# Antibody substitutions against a Campylobacter thiamin biosynthesis protein

Target, a thiamin biosynthesis protein from Campylobacter: MINISVNSNIVSVKENTNLRYWLEQNGYKMDFIAVEIGGEIVKKQDWDSFLLRDGLSIEIVEFVGGG

Starting antibody Fv, numbered sequentially along each chain: VH: QVQLQESGPGLVKPSETLSLTCTVSGGSSISSRHIWGWIRQPPGKGLEWIGSIFLYVLTFYNPSLKSRVTISVDTSKNQFSLKMNSMTAADTAVYYCARLRFRLDKTTKRARLRYFDYWGQGTLVTVSS VL: QSALTQPPSVSGAPGQRVAISCTGSSAKVRLGDNLHWYQQLPRTAPKLLIYGSNNRPSGVPDRFSGSQSGTSASLVITGLQPEDEADYFCQSIISETPVLVFGTGTKVTVL

A model of the two together, with the target as the first chain:
């Protein structure tokens, strides 16, 4: 298990988890989010190959429908 | 004062691709956390939202136009662009670029779309042989 | 079949009250805090007039207001003035999506 920060909250994840898989398992709507790691946007085309590492800081903005 | 200005051809032939650019000035960076949109208005008719882009990568499109629309950003020129394929006479309209506001919950990082607060002056695009 | 329907035109004499309805075609078209109004003066770009049902941006006169009753919203202009002659559009969002929709538009004529 490794620890990452997601929107300033510490989350434990399994080693070698890729970003796309983690986003899906955590219920994010893939077409409605933008993901920033280390101050840089990670483009959707790169999510499948991005492996989560211990100590990463991830910012996710999720657009929700009208409410 | 954020200012937006549309540029591009005023005349497009049927079946060709429309390419428009919106230049953002007045102190706002296109790369900041803003959403930029395109809206059109056929002469004498109403407004139709075409699509919007957030952070150069996240696009939202009107489902009726999605198959033929692409919106992109050029951060080096502080511009965003609209490409619309397969133009027909029905696509003759004034095209506006605009800034779309949203409300962000800083705790959850969830955002809701709101309204367009700054608009360009509009550019007429005529589709004709 | 528009998702937000408005009357094509309304008219009134100077000083009168006019109301412009904006009606969603289904429950998926949000009203309330998601409903906004734009004024489009002749040959100009639209300008935000009312947001979030009944909030006025700075510089919008208090004779403009929004209201909601049941499944419909209205833009109300009291003390109608000649400069209010324009097209007016409502705008909202389709529930659970980032899809924006504009109303069909209403021309206000000052008699």
């Amino acid at each position: 298990m490794i620890n990452i920060s997601v929107n300033s909250n510490i989350v434990s994840v399994k080693e070698n988890t890729n970003l796309r898989y983690w986003l899906e398992q955590n219920g994010y709507k893939m077409d409605f989010i933008a993901v920033e790691i280390g101050g840089e946007i990670v483009k959707k085309q790169d999510w499948d190959s991005f492996l989560l590492r211990d100590g990463l800081s991830i910012e996710i903005v999720e657009f929700v429908g009208g409410g | 004062q954020v200012q937006l200005q549309e540029s591009g051809p005023g005349l497009v032939k049927p079946s060709e691709t429309l390419s428009l650019t919106c230049t953002v000035s007045g102190g706002s960076s296109i790369s900041s956390r803003h959403i930029w949109g395109w809206i059109r208005q056929p002469p004498g008719k109403g407004l139709e939202w075409i699509g919007s882009i957030f952070l150069y990568v996240l696009t939202f499109y009107n489902p009726s136009l999605k198959s033929r629309v692409t919106i992109s950003v050029d951060t080096s020129k502080n511009q965003f662009s609209l490409k619309m394929n397969s133009m027909t006479a029905a696509d003759t309209a004034v095209y506006y670029c605009a800034r779309l506001r949203f409300r962000l919950d800083k705790t959850t990082k969830r955002a809701r779309l709101r309204y367009f607060d700054y608009w360009g002056q509009g550019t007429l695009v005529t589709v004709s042989s | 079949q528009s998702a937000l329907t408005q009357p094509p035109s309304v008219s009134g004499a100077p000083g009168q009250r006019v109301a412009i309805s904006c009606t969603g075609s289904s429950a998926k078209v949000r009203l309330g805090d998601n409903l906004h109004w734009y004024q489009q003066l002749p040959r100009t770009a639209p300008k935000l007039l009312i947001y979030g049902s009944n909030n006025r941006p700075s510089g919008v006169p208090d004779r403009f207001s929004g209201s909601q009753s049941g499944t419909s919203a209205s833009l109300v202009i009291t003390g109608l003035q000649p400069e209010d002659e324009a097209d007016y559009f409502c705008q909202s969002i389709i529930s659970e999506t980032p899809v924006l929709v504009f109303g069909t538009g209403t021309k206000v004529t000052v008699l």

All structures and effects on binding described here were computed, and none was measured.

## 1. Heavy-chain F54V/F60L/K109L/A111L

Heavy-chain Phe54 and Phe60 (CDR-H2) and Ala111 (CDR-H3) all packed against target Phe63. Ala111 and Lys109 made backbone hydrogen bonds to target Glu62, and Lys109 formed a salt bridge with Glu59.

Carrying F54V/F60L/K109L/A111L, the antibody was predicted to bind far more weakly than the template (the best design so far, here the starting one). No reliable pose emerged, and no single substitution could be blamed.

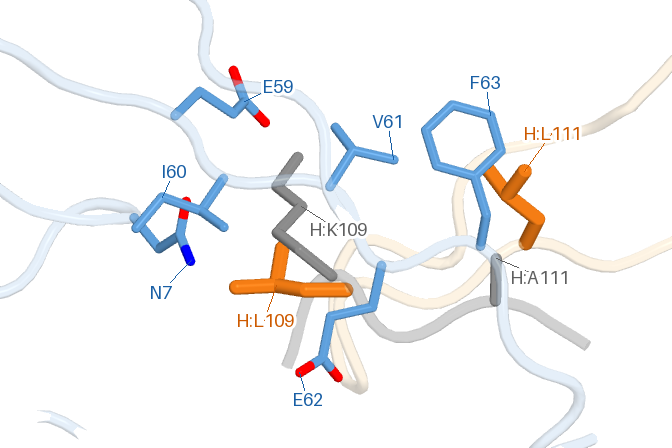
Heavy-chain K109L/A111L near target Asn7 and Glu59 to Phe63, with old side chains gray, new ones orange and target residues blue. These views use one predicted model apiece and draw its polar contacts as dashes; the text goes by what most predictions agree on, which may be fewer bonds.

## 2. Heavy-chain R33P

Heavy-chain Arg33, in CDR-H1, formed a salt bridge with target Glu36.

The R33P variant's predicted affinity sank below the template's, and its pose was uncertain. Proline cannot pair with a carboxylate and restricts the backbone, either of which may have mattered.

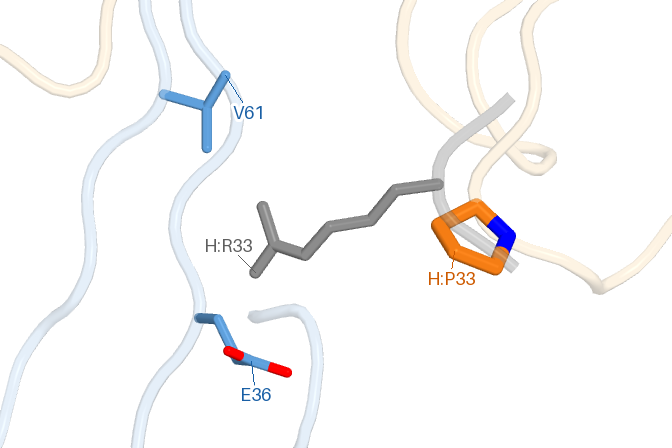
Heavy-chain R33P with target Glu36 and Val61.

## 3. Light-chain I93A

Light-chain Ile93, in CDR-L3, only grazed target Gly66.

The I93A form was modelled to grip the target about as tightly as the template, and was not kept. Ala93 packed on target Gly65 and light-chain Thr97 gained a backbone hydrogen bond there, while light-chain Arg30 lost its bond to Gly66. These exchanges may have balanced out.

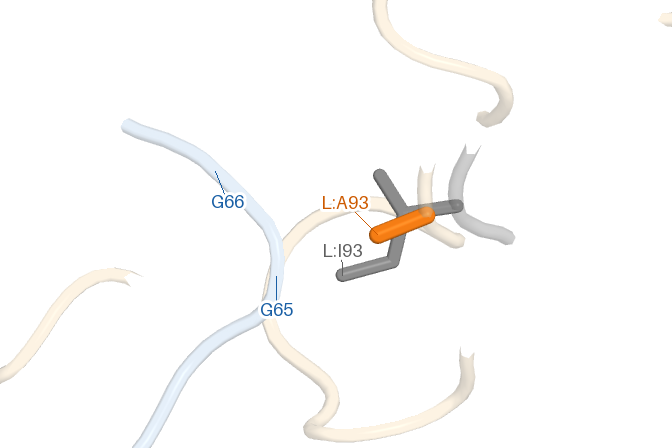
Light-chain I93A with target Gly65 and Gly66.

## 4. Heavy-chain L58I/R110W/R112N/L113W

Heavy-chain Leu58 lay against target Phe32, Ile33 and Phe63. In CDR-H3, Arg110 and Arg112 touched target Val64, Arg112 also hydrogen-bonded to the Gly65 backbone, and Leu113 packed on Phe63.

In predicted binding, L58I/R110W/R112N/L113W made the antibody inferior to the template. It could not be placed with confidence. The bulky tryptophans may have crowded the interface, but neither was tested alone.

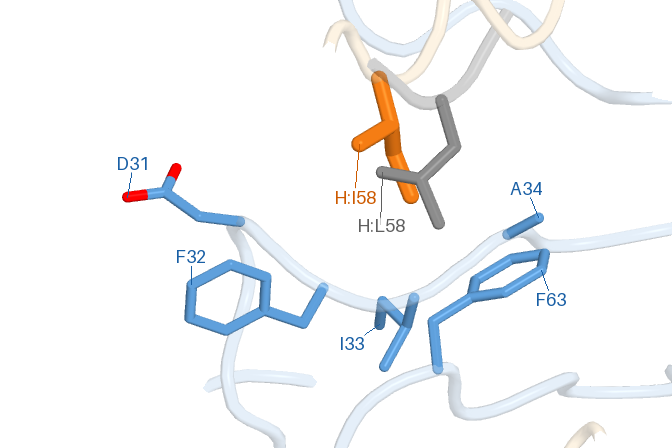
Heavy-chain L58I with target Asp31 to Ala34 and Phe63.

## 5. Heavy-chain L113T

Heavy-chain Leu113 was part of the nonpolar cluster around target Phe63.

With L113T, the antibody was expected to be a weaker binder than the template. Thr113 made no lasting contact, and heavy-chain Ala111 lost its backbone bond to target Val64, although CDR-L3 gained bonds to Gly65. The shorter, more polar threonine probably could not cover the aromatic ring as leucine had.

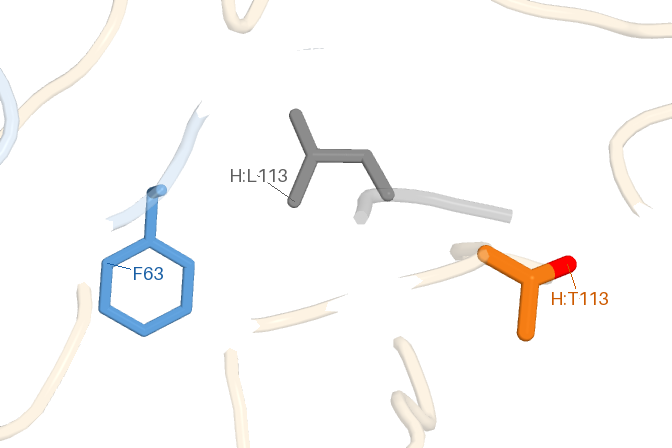
Heavy-chain L113T with target Phe63.

## 6. Heavy-chain F60W/K109R

Heavy-chain Phe60 contacted target Phe32 and Phe63, while Lys109 touched Asn7 and paired with Glu59.

This variant's computed affinity fell below the template's. Arg109 reproduced the lysine's contacts. Trp60 kept Phe63 and hydrogen-bonded to the target's Asp31 backbone, but left Phe32. The larger ring may have fitted poorly, though its effect was not isolated.

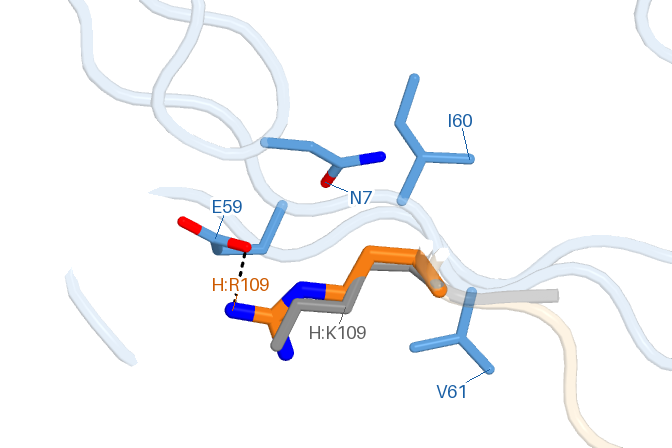
Heavy-chain K109R with target Asn7 and Glu59 to Val61.

## 7. Heavy-chain F54L/R112K

Heavy-chain Phe54 spanned target Ala34, Val61 and Phe63. Arg112 lay along the target's tail, touching Val64 and Gly67 and bonding to Gly65.

The F54L/R112K form was predicted to hold the target less tightly than the template. Leu54 reached only Phe63, Lys112 had no stable partner, and neighbouring CDR-H2 contacts rearranged. Even conservative substitutions can sacrifice reach, and either could have caused the decline.

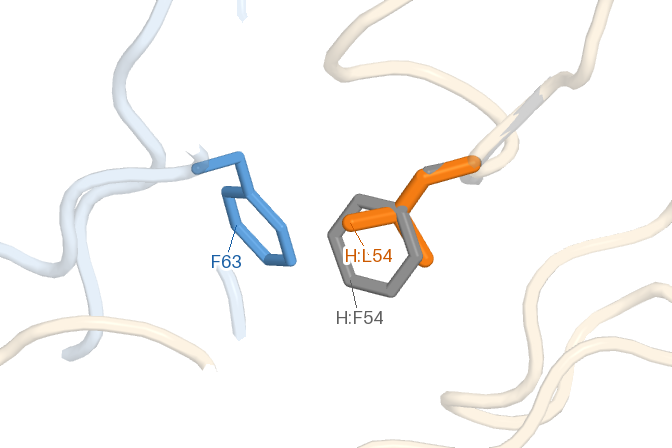
Heavy-chain F54L with target Phe63, the old binder laid onto the new pose.

## 8. Heavy-chain R33V/L113W

Heavy-chain Arg33 supplied the charge opposite target Glu36, and Leu113 rested on target Phe63.

For modelled binding, R33V/L113W left the antibody far inferior to the template, with no dependable pose. Both positions had already suffered from single substitutions, so a lost salt bridge and crowding at Phe63 may have compounded each other.

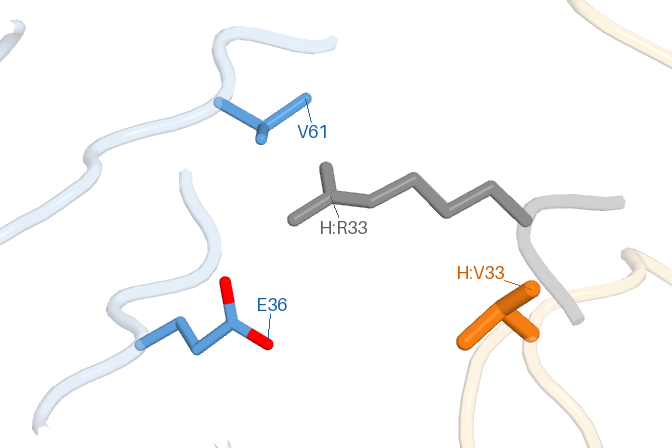
Heavy-chain R33V with target Glu36 and Val61.

## 9. Heavy-chain F54N

The ring of heavy-chain Phe54 covered a nonpolar patch on the target's strands, formed by Ala34, Val61 and Phe63.

Carrying F54N, the antibody was predicted to be a weaker binder than the template. Its pose was unresolved. Together with the variants containing valine or leucine here, this suggested that the patch favors a broad hydrophobic side chain.

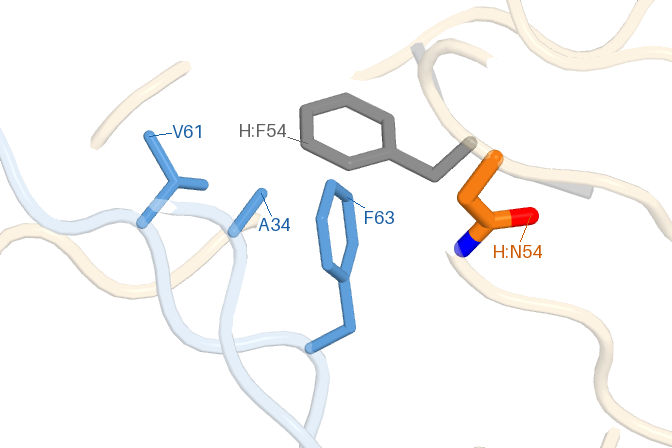
Heavy-chain F54N with target Ala34, Val61 and Phe63.

## 10. Heavy-chain L58N/F60L/A111L and light-chain R30H

Heavy-chain Leu58 and Phe60 packed on target Phe32 and Phe63, and Ala111 made backbone bonds to Glu62 and Val64. Light-chain Arg30, in CDR-L1, hydrogen-bonded to the target's Gly66 backbone.

The variant's predicted affinity stayed roughly level with that of the template, which was retained. The pose shifted: Asn58 bonded to the target's Asp31 backbone, Leu60 kept Phe32, and Leu111 packed on Val61 and Phe63, while His30 disengaged. Gains may have offset losses. Since F60L and A111L were tolerated here, variant 1's decline more plausibly involved F54V or K109L.

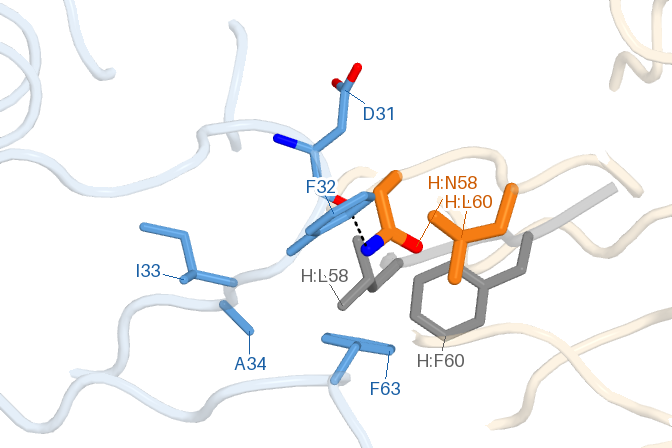
Heavy-chain L58N/F60L with target Asp31 to Ala34 and Phe63.

## 11. Heavy-chain L55S

Heavy-chain Leu55, in CDR-H2, packed against target Ile41.

The L55S form was computed to grip less tightly than the template and gave no trustworthy pose. Small, polar serine probably offered the isoleucine too little hydrophobic surface.

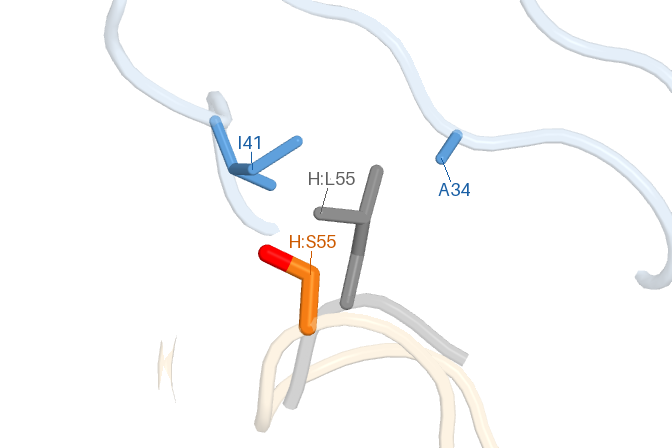
Heavy-chain L55S with target Ala34 and Ile41.

## 12. Heavy-chain R112E and light-chain E96S

Heavy-chain Arg112 contacted target Val64, Gly65 and Gly67. Light-chain Glu96, in CDR-L3, only brushed target Phe32, Gly65 and Gly66.

In predicted binding, this pair made the antibody superior to the template, and the variant became the new template. Glu112 packed on target Gly66 and hydrogen-bonded to the Gly67 backbone, while Ser96 just grazed Gly65. Light-chain Ile93 now packed on Gly65, Ile94 made a backbone bond to Gly66, and Pro98 reached Phe63. Together, the substitutions may have let the flexible tail settle against CDR-L3.

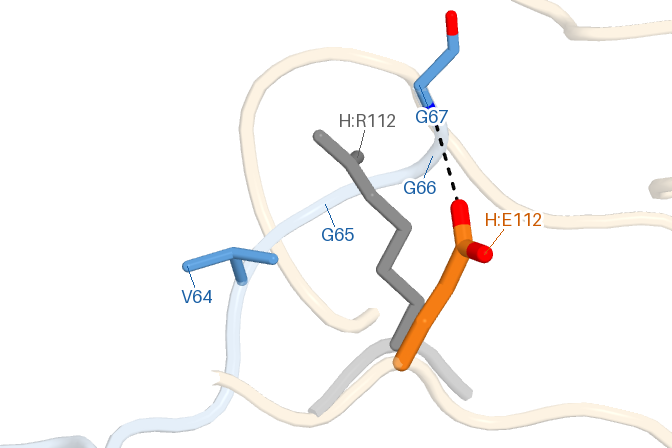
Heavy-chain R112E with target Val64 to Gly67.

## 13. Heavy-chain R33N/K109G and light-chain I93E/I94P

Heavy-chain Arg33 and Lys109 paired with target Glu36 and Glu59, respectively. Light-chain Ile93 and Ile94 held target Gly65 and Gly66.

With these substitutions, the antibody was expected to bind more weakly than the new template. The salt bridges vanished, although Gly109 kept the backbone bond to target Glu62. Glu93 and Pro94 only skimmed Gly65, and heavy-chain Glu112 released the tail. Any of these losses could have contributed.

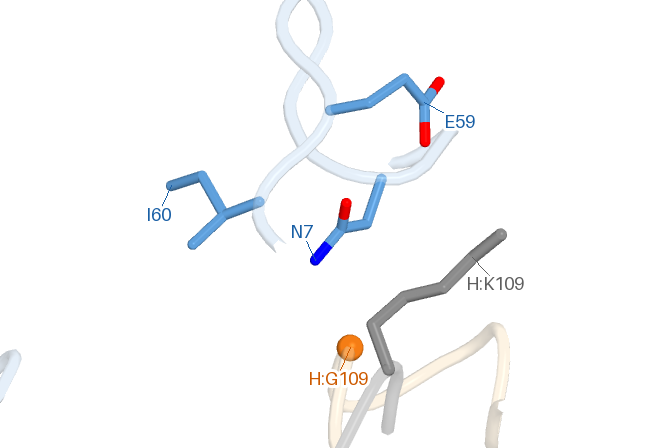
Heavy-chain K109G with target Asn7, Glu59 and Ile60.

## 14. Heavy-chain F60L

Heavy-chain Phe60 packed against the rings of target Phe32 and Phe63.

The F60L variant's predicted affinity rose above the template's, and the substitution was carried forward. Leu60 kept the same partners. Heavy-chain framework residue Lys66 gained a salt bridge with target Asp31, and light-chain Asn34 bonded to the Gly67 backbone. The smaller side chain may have allowed a closer approach, a benefit possibly masked by the accompanying substitutions in variants 1 and 10.

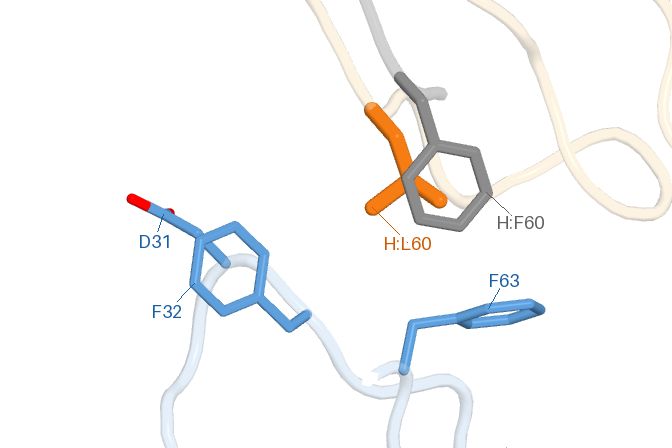
Heavy-chain F60L with target Asp31, Phe32 and Phe63.

## 15. Light-chain I94G/S95P

Light-chain Ile94 made a backbone bond to target Gly66, while Ser95 lightly touched Gly65 and Gly66.

The I94G/S95P form was modelled to grip about as tightly as the template, and was set aside. Gly94 kept the bond, and the Pro95 backbone bonded to target Gly66 and Gly67. However, heavy-chain Glu112 and light-chain Asn34 lost their bonds to Gly67, so the tail seemed merely to trade partners.

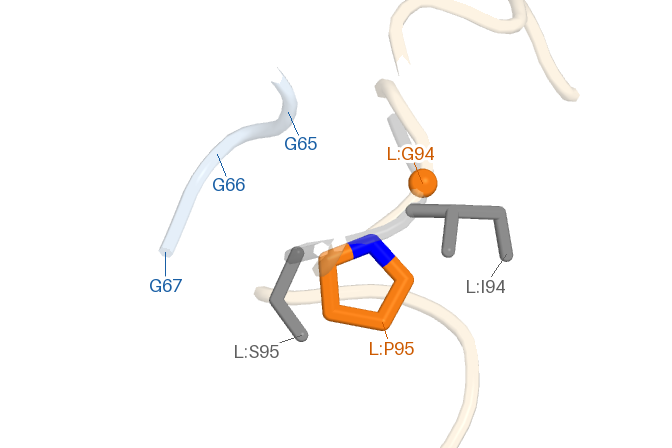
Light-chain I94G/S95P with target Gly65 to Gly67.

## 16. Heavy-chain S32R/Y56Q and light-chain S95K/T97I

Heavy-chain Ser32 had no consistent contact, and Tyr56 packed on target Ile41. Light-chain Ser95 grazed target Gly65 and Gly66, and Thr97 grazed Phe32, Val64 and Gly65.

In computed binding, these substitutions made the antibody superior to the template, and all were kept. Neither Arg32 nor Gln56 steadily engaged the target. Lys95 made backbone bonds to target Gly66 and Gly67 and packed on Gly67, while Ile97 packed on Phe32. Similar bonds had brought no net gain in variant 15, so the added packing may have mattered, though no substitution was isolated.

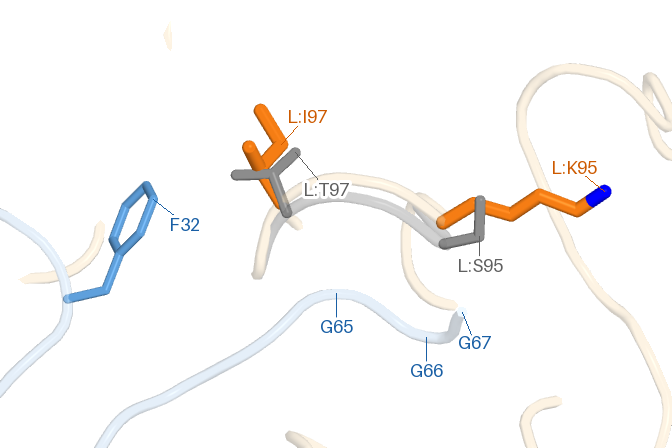
Light-chain S95K/T97I with target Phe32 and Gly65 to Gly67.

## The best design and what the target favors

Variant 16 was the best overall, with a confidently modelled interface and predicted binding far stronger than at the start. It carried heavy-chain S32R/Y56Q/F60L/R112E and light-chain S95K/E96S/T97I.

Final sequence: VH: QVQLQESGPGLVKPSETLSLTCTVSGGSSISRRHIWGWIRQPPGKGLEWIGSIFLQVLTLYNPSLKSRVTISVDTSKNQFSLKMNSMTAADTAVYYCARLRFRLDKTTKRAELRYFDYWGQGTLVTVSS VL: QSALTQPPSVSGAPGQRVAISCTGSSAKVRLGDNLHWYQQLPRTAPKLLIYGSNNRPSGVPDRFSGSQSGTSASLVITGLQPEDEADYFCQSIIKSIPVLVFGTGTKVTVL

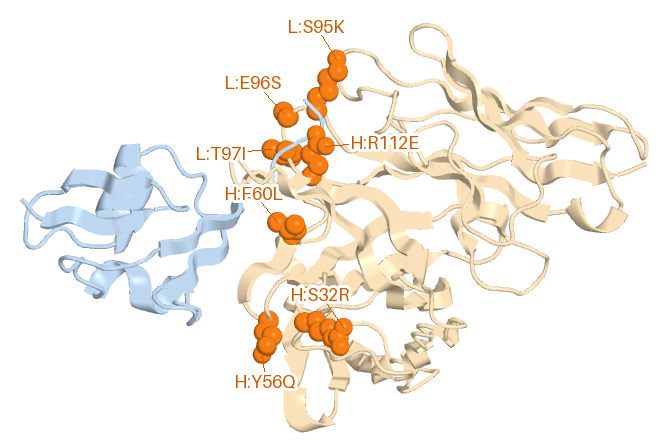
The final complex, with the target pale blue, the binder pale orange and side chains that differ from the start as orange spheres.

The predictions favored a hydrophobic enclosure around target Phe63 and Phe32. Its best-supported members were heavy-chain Phe54, Leu113 and Leu60, the last outperforming phenylalanine. Heavy-chain Ile35, Leu58 and Phe102 and light-chain Ile97 and Pro98 completed it. Leucine was also preferred to serine at heavy-chain 55, although its contact with target Ile41 did not persist in the final model.

Around this core, the models favored positive charges facing acidic residues: heavy-chain Arg33 with target Glu36 and, in the final pose, Lys66 with Asp31 and Arg110 with Glu62. Backbone hydrogen bonds tied heavy-chain Lys109 and Ala111 to the target's Glu62 to Val64 stretch, and light-chain Ile94 and Lys95 to its glycine tail, where several side chains were tolerated.

The predictions argued against replacing heavy-chain Arg33, shrinking Phe54, or putting small polar residues at heavy-chain 55 or 113. Less certainly, since they appeared only in combinations, they also disfavored replacing heavy-chain Lys109 and placing tryptophan at heavy-chain 60 or 113.